Side-chain substitutions in a nanobody against a TlpA family reductase

The target was a TlpA family protein disulfide reductase from Bacteroidota.

Target sequence: MKQLTFIFLSLFCFSFAASGQKSVPDVNVKSLDGQSFNLKEYTSDPDKTYILDFWATWCSPCKKELDAISDYYEDWQAEYNVELIAVTIDNQRALPKVPGIVETKGWEYTIFAGNEEAMRTAFNFQTIPQTVIVKNGLIIFEHNGYVPGDEEELEEVMAKAKGGE

Starting nanobody, numbered sequentially along the chain: QVQLQESGGGLVQPGGSLRLSCAASGRTFSNYYMSWFRQAPGKEREFVAVAISSGGLTFYADSVQGRFTVSRDDAKNTVYLQMNSLKPEDTAVYYCAIGRYFSSEASAKYWGQGTQVTVSS

Backbone model:
Amino acid sequence: MKQLTFIFLSLFCFSFAASGQKSVPDVNVKSLDGQSFNLKEYTSDPDKTYILDFWATWCSPCKKELDAISDYYEDWQAEYNVELIAVTIDNQRALPKVPGIVETKGWEYTIFAGNEEAMRTAFNFQTIPQTVIVKNGLIIFEHNGYVPGDEEELEEVMAKAKGGE
Amino acid sequence: QVQLQESGGGLVQPGGSLRLSCAASGRTFSNYYMSWFRQAPGKEREFVAVAISSGGLTFYADSVQGRFTVSRDDAKNTVYLQMNSLKPEDTAVYYCAIGRYFSSEASAKYWGQGTQVTVSS
């Protein structure tokens, strides 16, 4: 009787953990030097938690979110083994502005460029900022938009992911 | 003070092999990206390969994919580049670079002094 109860609870808990979660899409992005990287492969380390942050140089709330996160990011890396990947969706005309903005802001994020329509389709968003948290190859959190304080929820999600939820 | 020291460069014939090493000192880098770049005479420095932390994930420039293998030994604080099937076009000064993130060569925080690789008959 106890073994059947543990089996049912284990299966039930696993079902909840898997419910509503999606795999990271198989899409390519480029470094600012033009090297191609597959996001599914790049985010495949089971020991890391990843934040995908979709932004553009023209997006004021995106830059406010990334600025707010930058105040906590070193502590988050130490506590949660997190990597933030800031994926710009800027077109070819605007993309050359990205390095200057990153330098001026002092952002120490991984920066990739993604095709706007490919990113919107793959990650199912209409507007930016779009924030996605990945653990064990699964999207465990999605948030669209930014208001000051939203970054606190990101930390809560990372804390749960560290604990194995 | 952090220092990076490359070694293992030299003169080799086309089709030959070399193994580069880059020993880091001054702190541990297990959570850092360890990369190789190269610069041929009269050209800009270009990305070659990166080892993404201790988890074994690696990426390569298209020009070296399948011929070069990057690896790391975090216990020795060292990154390696195994270069096989070398071509004259691989002639360059090879630099190791270390940083906490990866977006371009500008994101690397520490650089080695470089080691010369010359591929010529």

All structures and changes in binding were predicted by computer, not measured in the laboratory.

The first variant was Asn31→Asp + Tyr33→Phe + Ile52→Phe + Tyr101→Gly. In the starting binder, Asn31 grazed target Asn81, Tyr33 hydrogen-bonded to target Tyr42 and Glu83, Ile52 rested on that same tyrosine, and Tyr101 lay along target Glu108, Tyr109 and Thr110. As a result of these substitutions, predicted affinity decreased sharply. No reliable binding pose emerged. Losing the hydroxyl at 33 or the ring at 101 may have mattered, but the effects could not be separated.

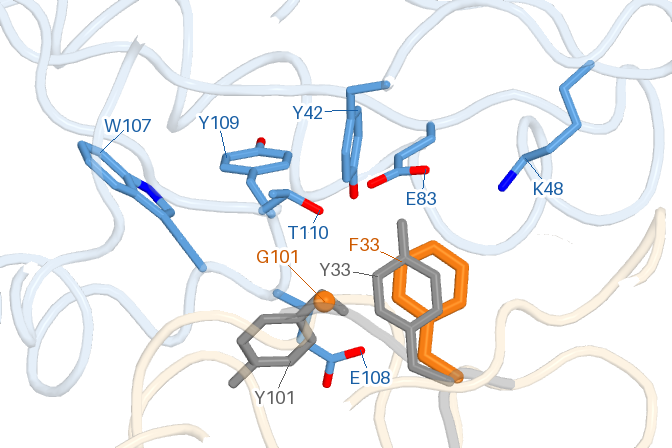
Tyr33→Phe and Tyr101→Gly, with old side chains in gray, new ones in orange, and target residues including Tyr42, Glu83 and Tyr109 in blue. Dashes in these pictures mark polar contacts in a single prediction; only those that persist from model to model count as bonds in the text.

Leu57→Val shortened a CDR2 side chain that lay against target Glu41 and Tyr42. With this modification, computed affinity rose greatly, and the variant became the parent, the design on which further substitutions were made. Valine only brushed target Glu41, Tyr42 and Ser44. These lighter contacts did not explain the gain, although a smaller residue may have let its neighbors settle more comfortably.

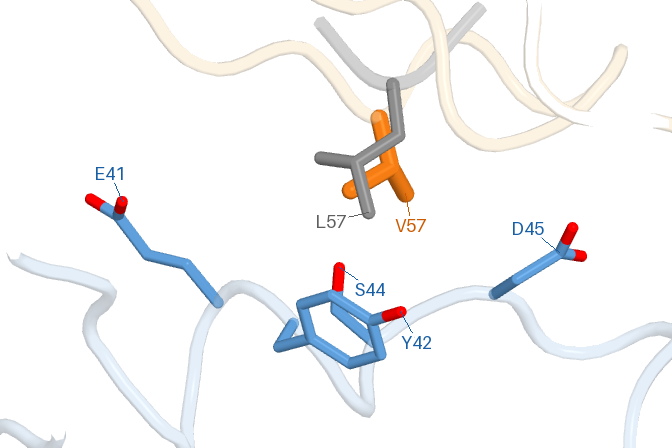
Leu57→Val beside target Glu41, Tyr42 and Ser44.

Ser103→Ile replaced a CDR3 serine that hydrogen-bonded to the target backbone at Leu32, Tyr109 and Ile111 and sat against Ile111. Placed in the parent, it shifted predicted binding very unfavorably. The complex could not be modelled with confidence. Isoleucine has no hydroxyl to offer, and its branched side chain was probably too bulky so close to the target's main chain.

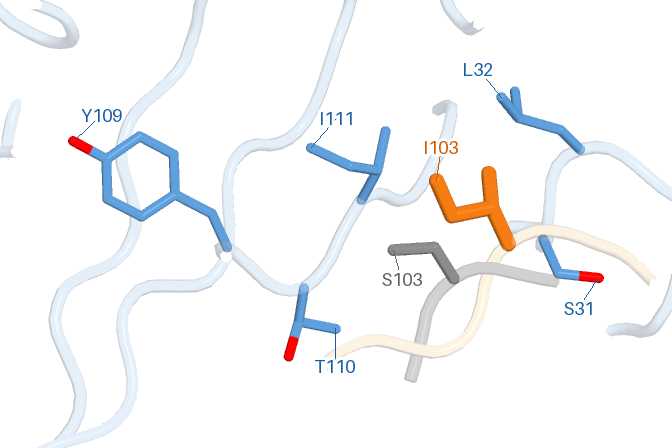
Ser103→Ile near target Leu32, Tyr109 and Ile111.

Ile52→Phe + Val57→Leu + Arg100→Gly + Tyr101→Gly altered two loops. Binder Ile52 and, more lightly, Val57 touched target Tyr42, Arg100 had no stable partner, and Tyr101 met target Glu108 and Tyr109. The combination was predicted to make the nanobody bind far worse. No dependable pose was found. The variant undid the favorable valine, and two adjacent glycines may also have loosened CDR3.

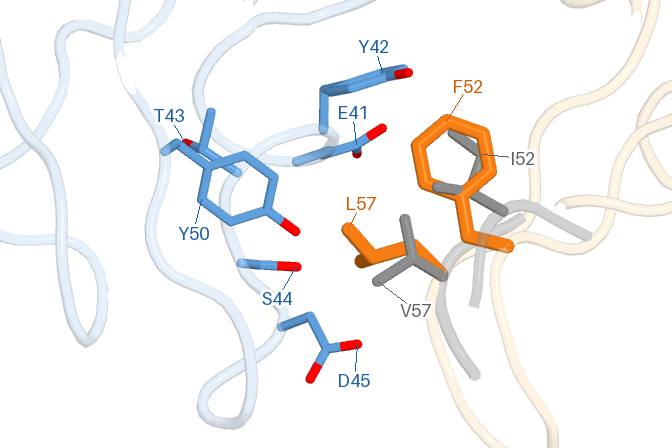
Val57→Leu and Ile52→Phe, overlaid on the parent's pose, near target Glu41, Tyr42 and Ser44.

Phe102→Val was evaluated next, at a CDR3 residue whose ring contacted target Phe37 and Phe112 while its backbone hydrogen-bonded to target Thr110. This binder was expected to bind much more weakly than the parent. Valine retained only the Phe37 contact, and new contacts from binder Tyr33 to target Lys48 and Glu83 did not compensate. The side chain seemed too short to bridge the two aromatic rings.

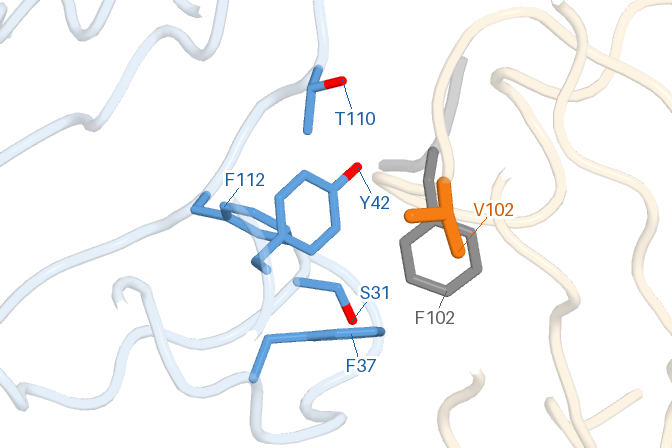
Phe102→Val with target Phe37, Thr110 and Phe112.

Tyr33→His + Ile52→Leu + Ser54→Gly + Glu105→Gln involved all three CDRs. Binder Tyr33 bonded to target Tyr42 and Glu83, Ile52 leaned on Tyr42, Ser54 had no regular contact, and the backbone of Glu105 bonded to target Asp33. Predicted binding went up markedly, and this variant became the parent. Histidine kept both hydrogen bonds with a smaller ring that no longer pressed on Tyr42, while leucine and glutamine preserved their predecessors' contacts. Binder Gly54 grazed target Asp45, the Gly55 backbone bonded to that aspartate, and Ser53 bonded to target Lys48. Glycine may have let CDR2 bend closer, and glutamine may have eased charge repulsion near target Asp33, but no single substitution could be credited.

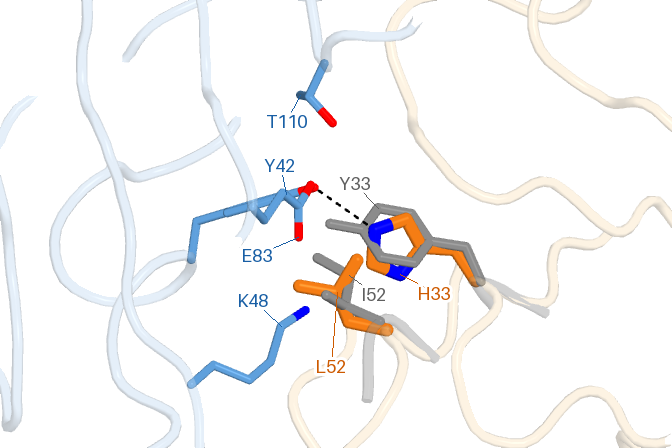
Tyr33→His and Ile52→Leu around target Tyr42, Lys48 and Glu83.

Tyr101→Lys put a positive charge where the binder's ring had covered target Glu108, Tyr109 and Thr110. As a result, modelled affinity decreased. Lysine formed a salt bridge with Glu108 and bonded to the backbone of target Trp107, but it lost Thr110, and binder Gly55 let go of target Asp45. The ion pair apparently did not repay those losses.

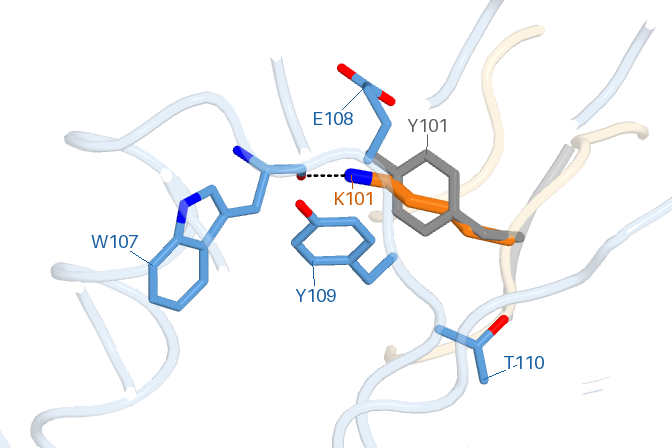
Tyr101→Lys alongside target Trp107, Glu108, Tyr109 and Thr110.

Tyr101→Arg presented a different cation to the same three target residues. With the binder so modified, its predicted affinity fell. Arginine kept all three contacts and added a salt bridge to Glu108 and a hydrogen bond to the Tyr109 backbone. The contacts therefore did not account for the decline. The cost of dehydrating and ordering a long, charged side chain might explain both this result and the lysine one.

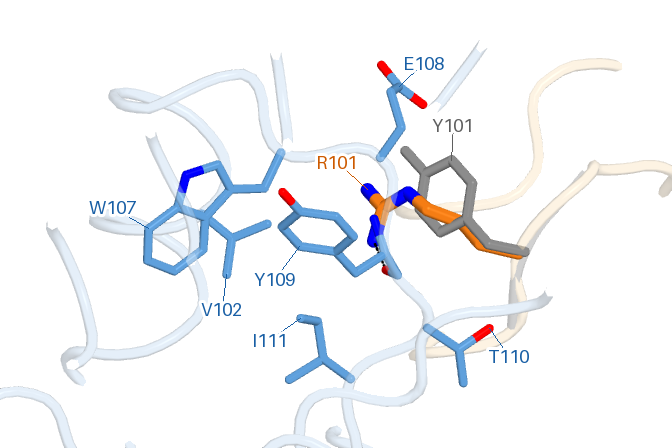
Tyr101→Arg alongside target Glu108, Tyr109 and Thr110.

Arg100→Gly + Phe102→Arg + Ser104→Gly + Gln105→Ile rewrote much of CDR3. Binder Arg100 had rested on target Gln77, Phe102 had spanned target Phe37 and Phe112, Ser104 had skimmed target Leu32 and Asp33, and the Gln105 backbone had bonded to Asp33. Introduced into the parent, the set shifted computed binding strongly for the worse. Of the four new residues, only Arg102 held a contact, with target Glu108, which also formed a salt bridge to binder Lys109. Abandoning the aromatic patch was a likely contributor.

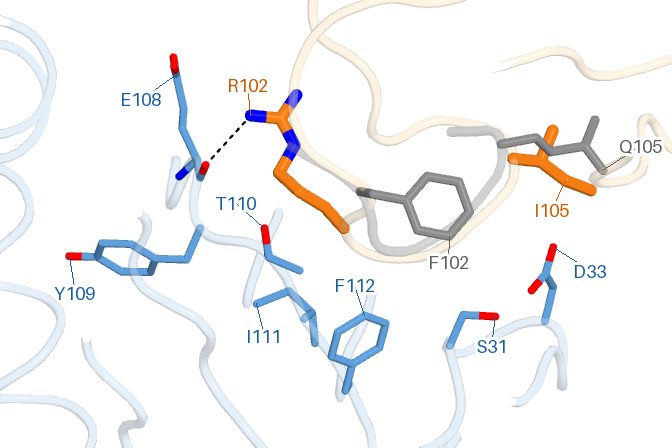
Phe102→Arg and Gln105→Ile with target Asp33, Glu108 and Phe112.

Phe102→Val was then tried in the current parent, where the ring still lay against target Phe37 and Phe112. It made the nanobody bind far worse in the prediction. Valine touched target Phe37 and Tyr42 and kept the backbone bond to target Thr110, but missed Phe112. The same loss in two backgrounds suggested that reaching Phe112 mattered.

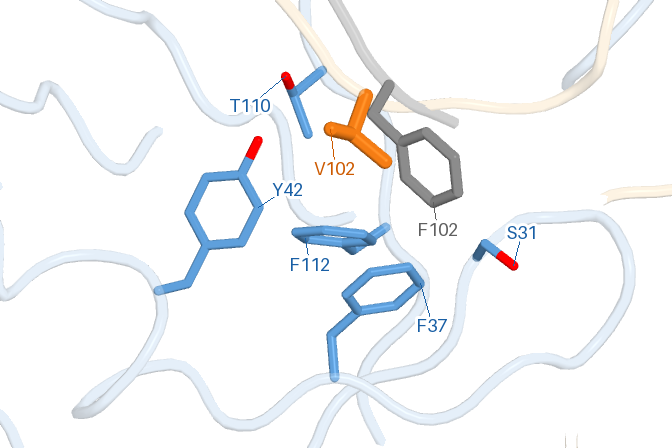
Phe102→Val among target Phe37, Tyr42 and Phe112.

Thr58→Ser removed a methyl group from a CDR2 residue in marginal contact with target Glu41. On evaluation, this binder was expected to bind about as strongly as the parent, which was retained. Serine had no lasting contact, and the bond from binder Gly55 to target Asp45 disappeared, so neither that bond nor the methyl seemed essential.

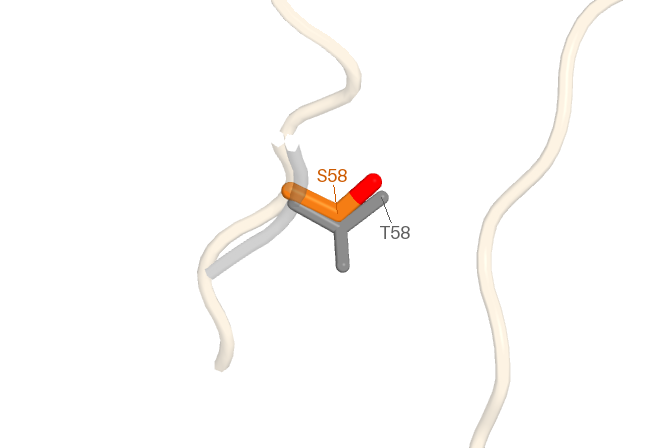
Thr58→Ser, with no target residue near enough to be shown.

Ser53→Arg + Phe59→Lys + Arg100→Lys + Tyr101→Asn replaced four contacting residues. Binder Ser53 bonded to target Lys48, Phe59 covered target Phe37, Glu41 and Tyr42, Arg100 met target Gln77, and Tyr101 ran along target Glu108 to Thr110. Predicted binding went down steeply. The pose was too uncertain to read. An arginine near Lys48 and a lysine on an aromatic surface were both plausible liabilities, though neither was tested alone.

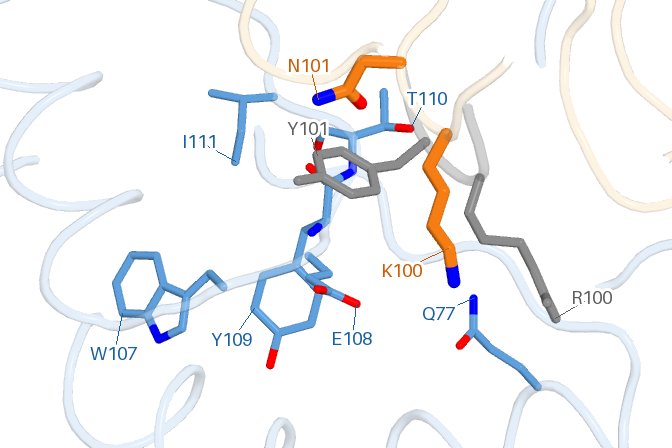
Tyr101→Asn and Arg100→Lys, overlaid on the parent's pose, near target Gln77, Glu108 and Tyr109.

The next variant was Gly54→Ser + Val57→Arg + Ser103→Asn + Gln105→Leu. In the parent, Gly54 brushed target Asp45, Val57 contacted target Glu41, Ser103 paired backbones with target Leu32 and touched target Ile111, and Gln105 bonded to target Asp33. As a result of the four changes, computed affinity decreased greatly. Binder Ser54 and Arg57 both engaged Asp45, the latter through a salt bridge, and Leu105 reached target Leu32 and Pro99, but Asn103 had no consistent partner. As with isoleucine earlier, a larger residue at 103 may have cost more than was gained elsewhere.

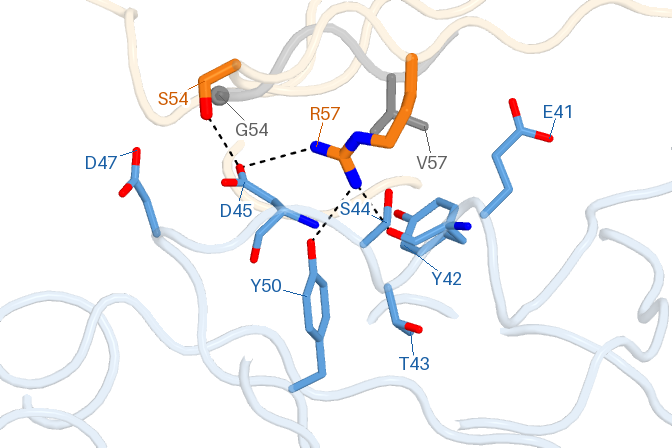
Val57→Arg and Gly54→Ser beside target Glu41, Ser44 and Asp45.

Leu52→Met + Ser53→Asp + Thr58→Arg + Arg100→Gln changed binder residues that touched target Tyr42, Lys48, Glu41 (faintly) and Gln77, respectively. Through these substitutions, predicted affinity fell a long way. No trustworthy complex was obtained, so there were no contacts to show which change was responsible.

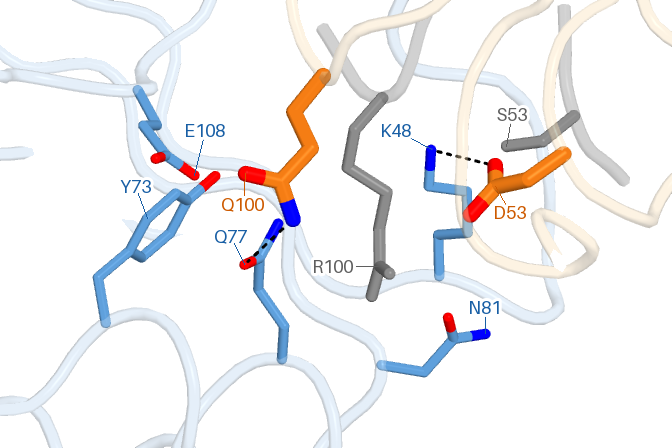
Arg100→Gln and Ser53→Asp with target Lys48, Gln77 and Asn81.

Phe59→Asp exchanged the CDR2 ring lying over target Phe37, Glu41 and Tyr42 for a short carboxylate. Placed in the parent, it caused a large unfavorable shift in modelled binding. The nanobody no longer took up a well-defined position. Aspartate probably both removed hydrophobic packing and set a negative charge against Glu41.

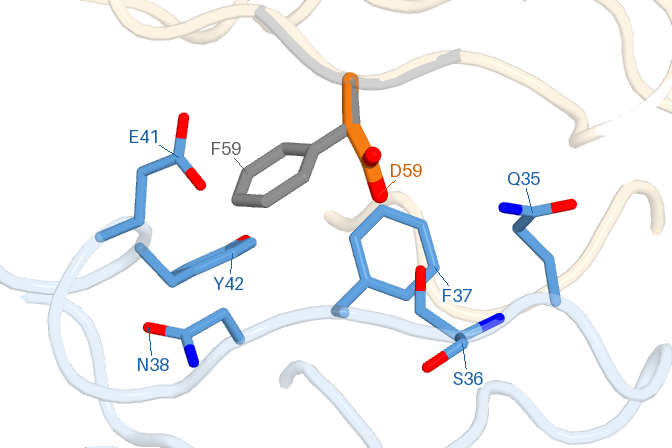
Phe59→Asp, overlaid on the parent's pose, near target Phe37, Glu41 and Tyr42.

Arg100→Asn shortened and neutralized the binder side chain resting on target Gln77. It was predicted to make the nanobody bind worse. Asparagine bonded to the backbone of target Trp107 and Tyr109 and contacted target Glu108 and Tyr109, but it did so in a different pose. Arginine may have helped to hold the more favorable orientation.

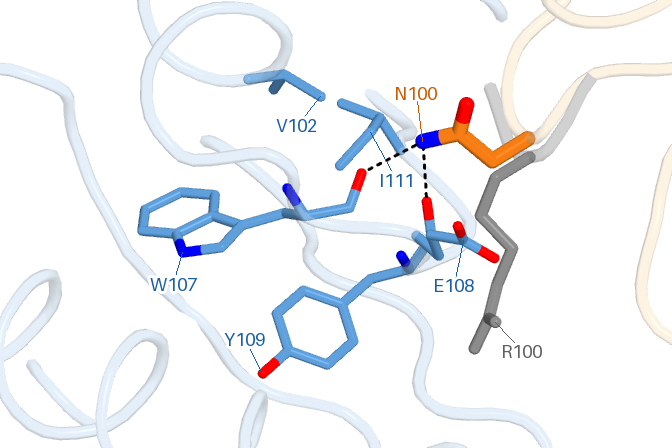
Arg100→Asn, with the parent overlaid on the new pose, near target Trp107, Glu108 and Tyr109.

Tyr101→Asn, this time alone, put a small amide in place of the binder ring on target Glu108, Tyr109 and Thr110. Predicted binding went up, and the variant became the parent. Asparagine left Glu108 and hydrogen-bonded to target Tyr73, Gln77, Thr110 and the Leu84 backbone, while nestling against Tyr73, Tyr109 and Thr110. CDR2 also adjusted, with binder Ser53 switching from target Lys48 to Asp45 and Gly54 taking over the backbone bond from Gly55. A compact, neutral group that both donates and accepts hydrogen bonds seemed to fit this polar niche better than tyrosine or the long cations. Any such benefit had been hidden in the earlier four-substitution variant.

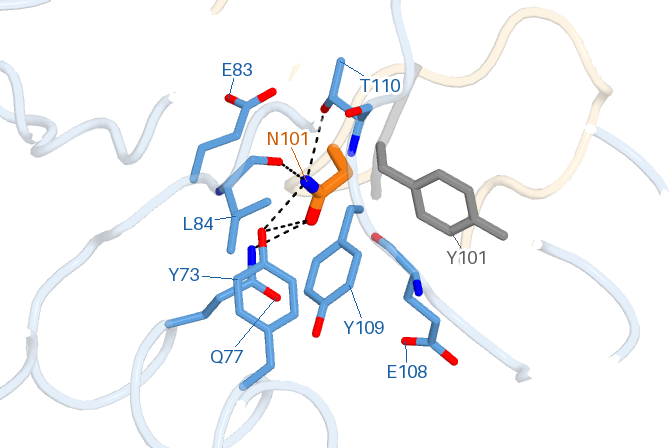
Tyr101→Asn among target Tyr73, Gln77, Leu84 and Thr110.

Ser53→Arg + Gly54→Ser + Phe59→Tyr + Asn101→Arg altered the two binder residues bonded to target Asp45, the ring on target Phe37, Asn38 and Tyr42, and the amide bonded to target Tyr73, Gln77 and Thr110. As a result, expected affinity decreased severely. No credible pose remained. Arginine alone had already been unfavorable at 101, so losing the asparagine probably contributed, though the other three changes may have as well.

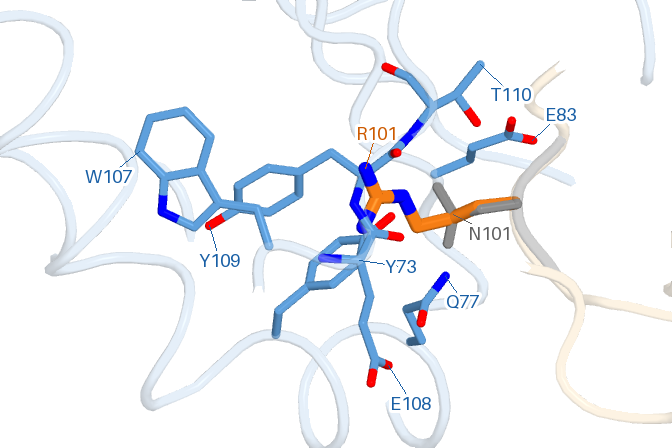
Asn101→Arg, overlaid on the parent's pose, near target Tyr73, Gln77 and Thr110.

The best design overall carried Tyr33→His + Ile52→Leu + Ser54→Gly + Leu57→Val + Tyr101→Asn + Glu105→Gln. Its interface was modelled with confidence, and it was predicted to bind far better than the starting nanobody.

Final sequence: QVQLQESGGGLVQPGGSLRLSCAASGRTFSNYHMSWFRQAPGKEREFVAVALSGGGVTFYADSVQGRFTVSRDDAKNTVYLQMNSLKPEDTAVYYCAIGRNFSSQASAKYWGQGTQVTVSS

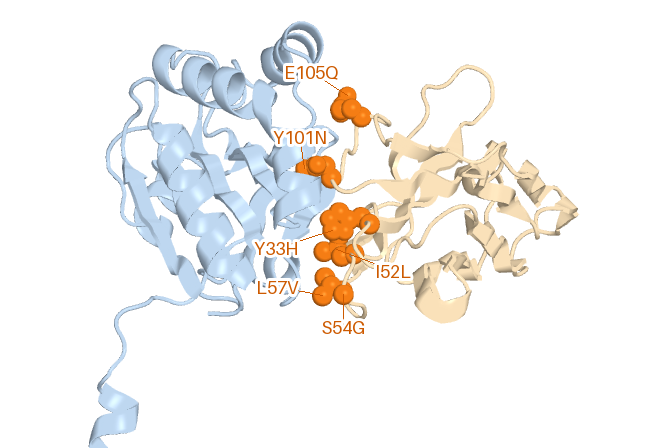
The whole final complex, with the target in pale blue, the binder in pale orange, and side chains that differ from the start as orange spheres.

The predictions favored a binder that covered the target's aromatic patch of Phe37, Tyr42 and Phe112 with phenylalanines at 59 and 102, supported by leucine at 52. Around that core they favored compact hydrogen-bonding residues, most clearly asparagine at 101 facing target Tyr73, Gln77 and Thr110. Histidine at 33, facing target Tyr42 and Glu83, and serine and glycine at 53 and 54, beside target Asp45, fitted the same pattern, although these positions, like 52 and 105, were varied only in groups. Valine was preferred to leucine at 57, arginine to asparagine at 100, and serine to isoleucine at 103, while position 58 accepted threonine or serine. The predictions argued against shrinking or charging either phenylalanine, adding bulk at 103, and placing long cations at 101. No variant that gained a salt bridge to target Glu108 or Asp45 was predicted to bind better than its parent.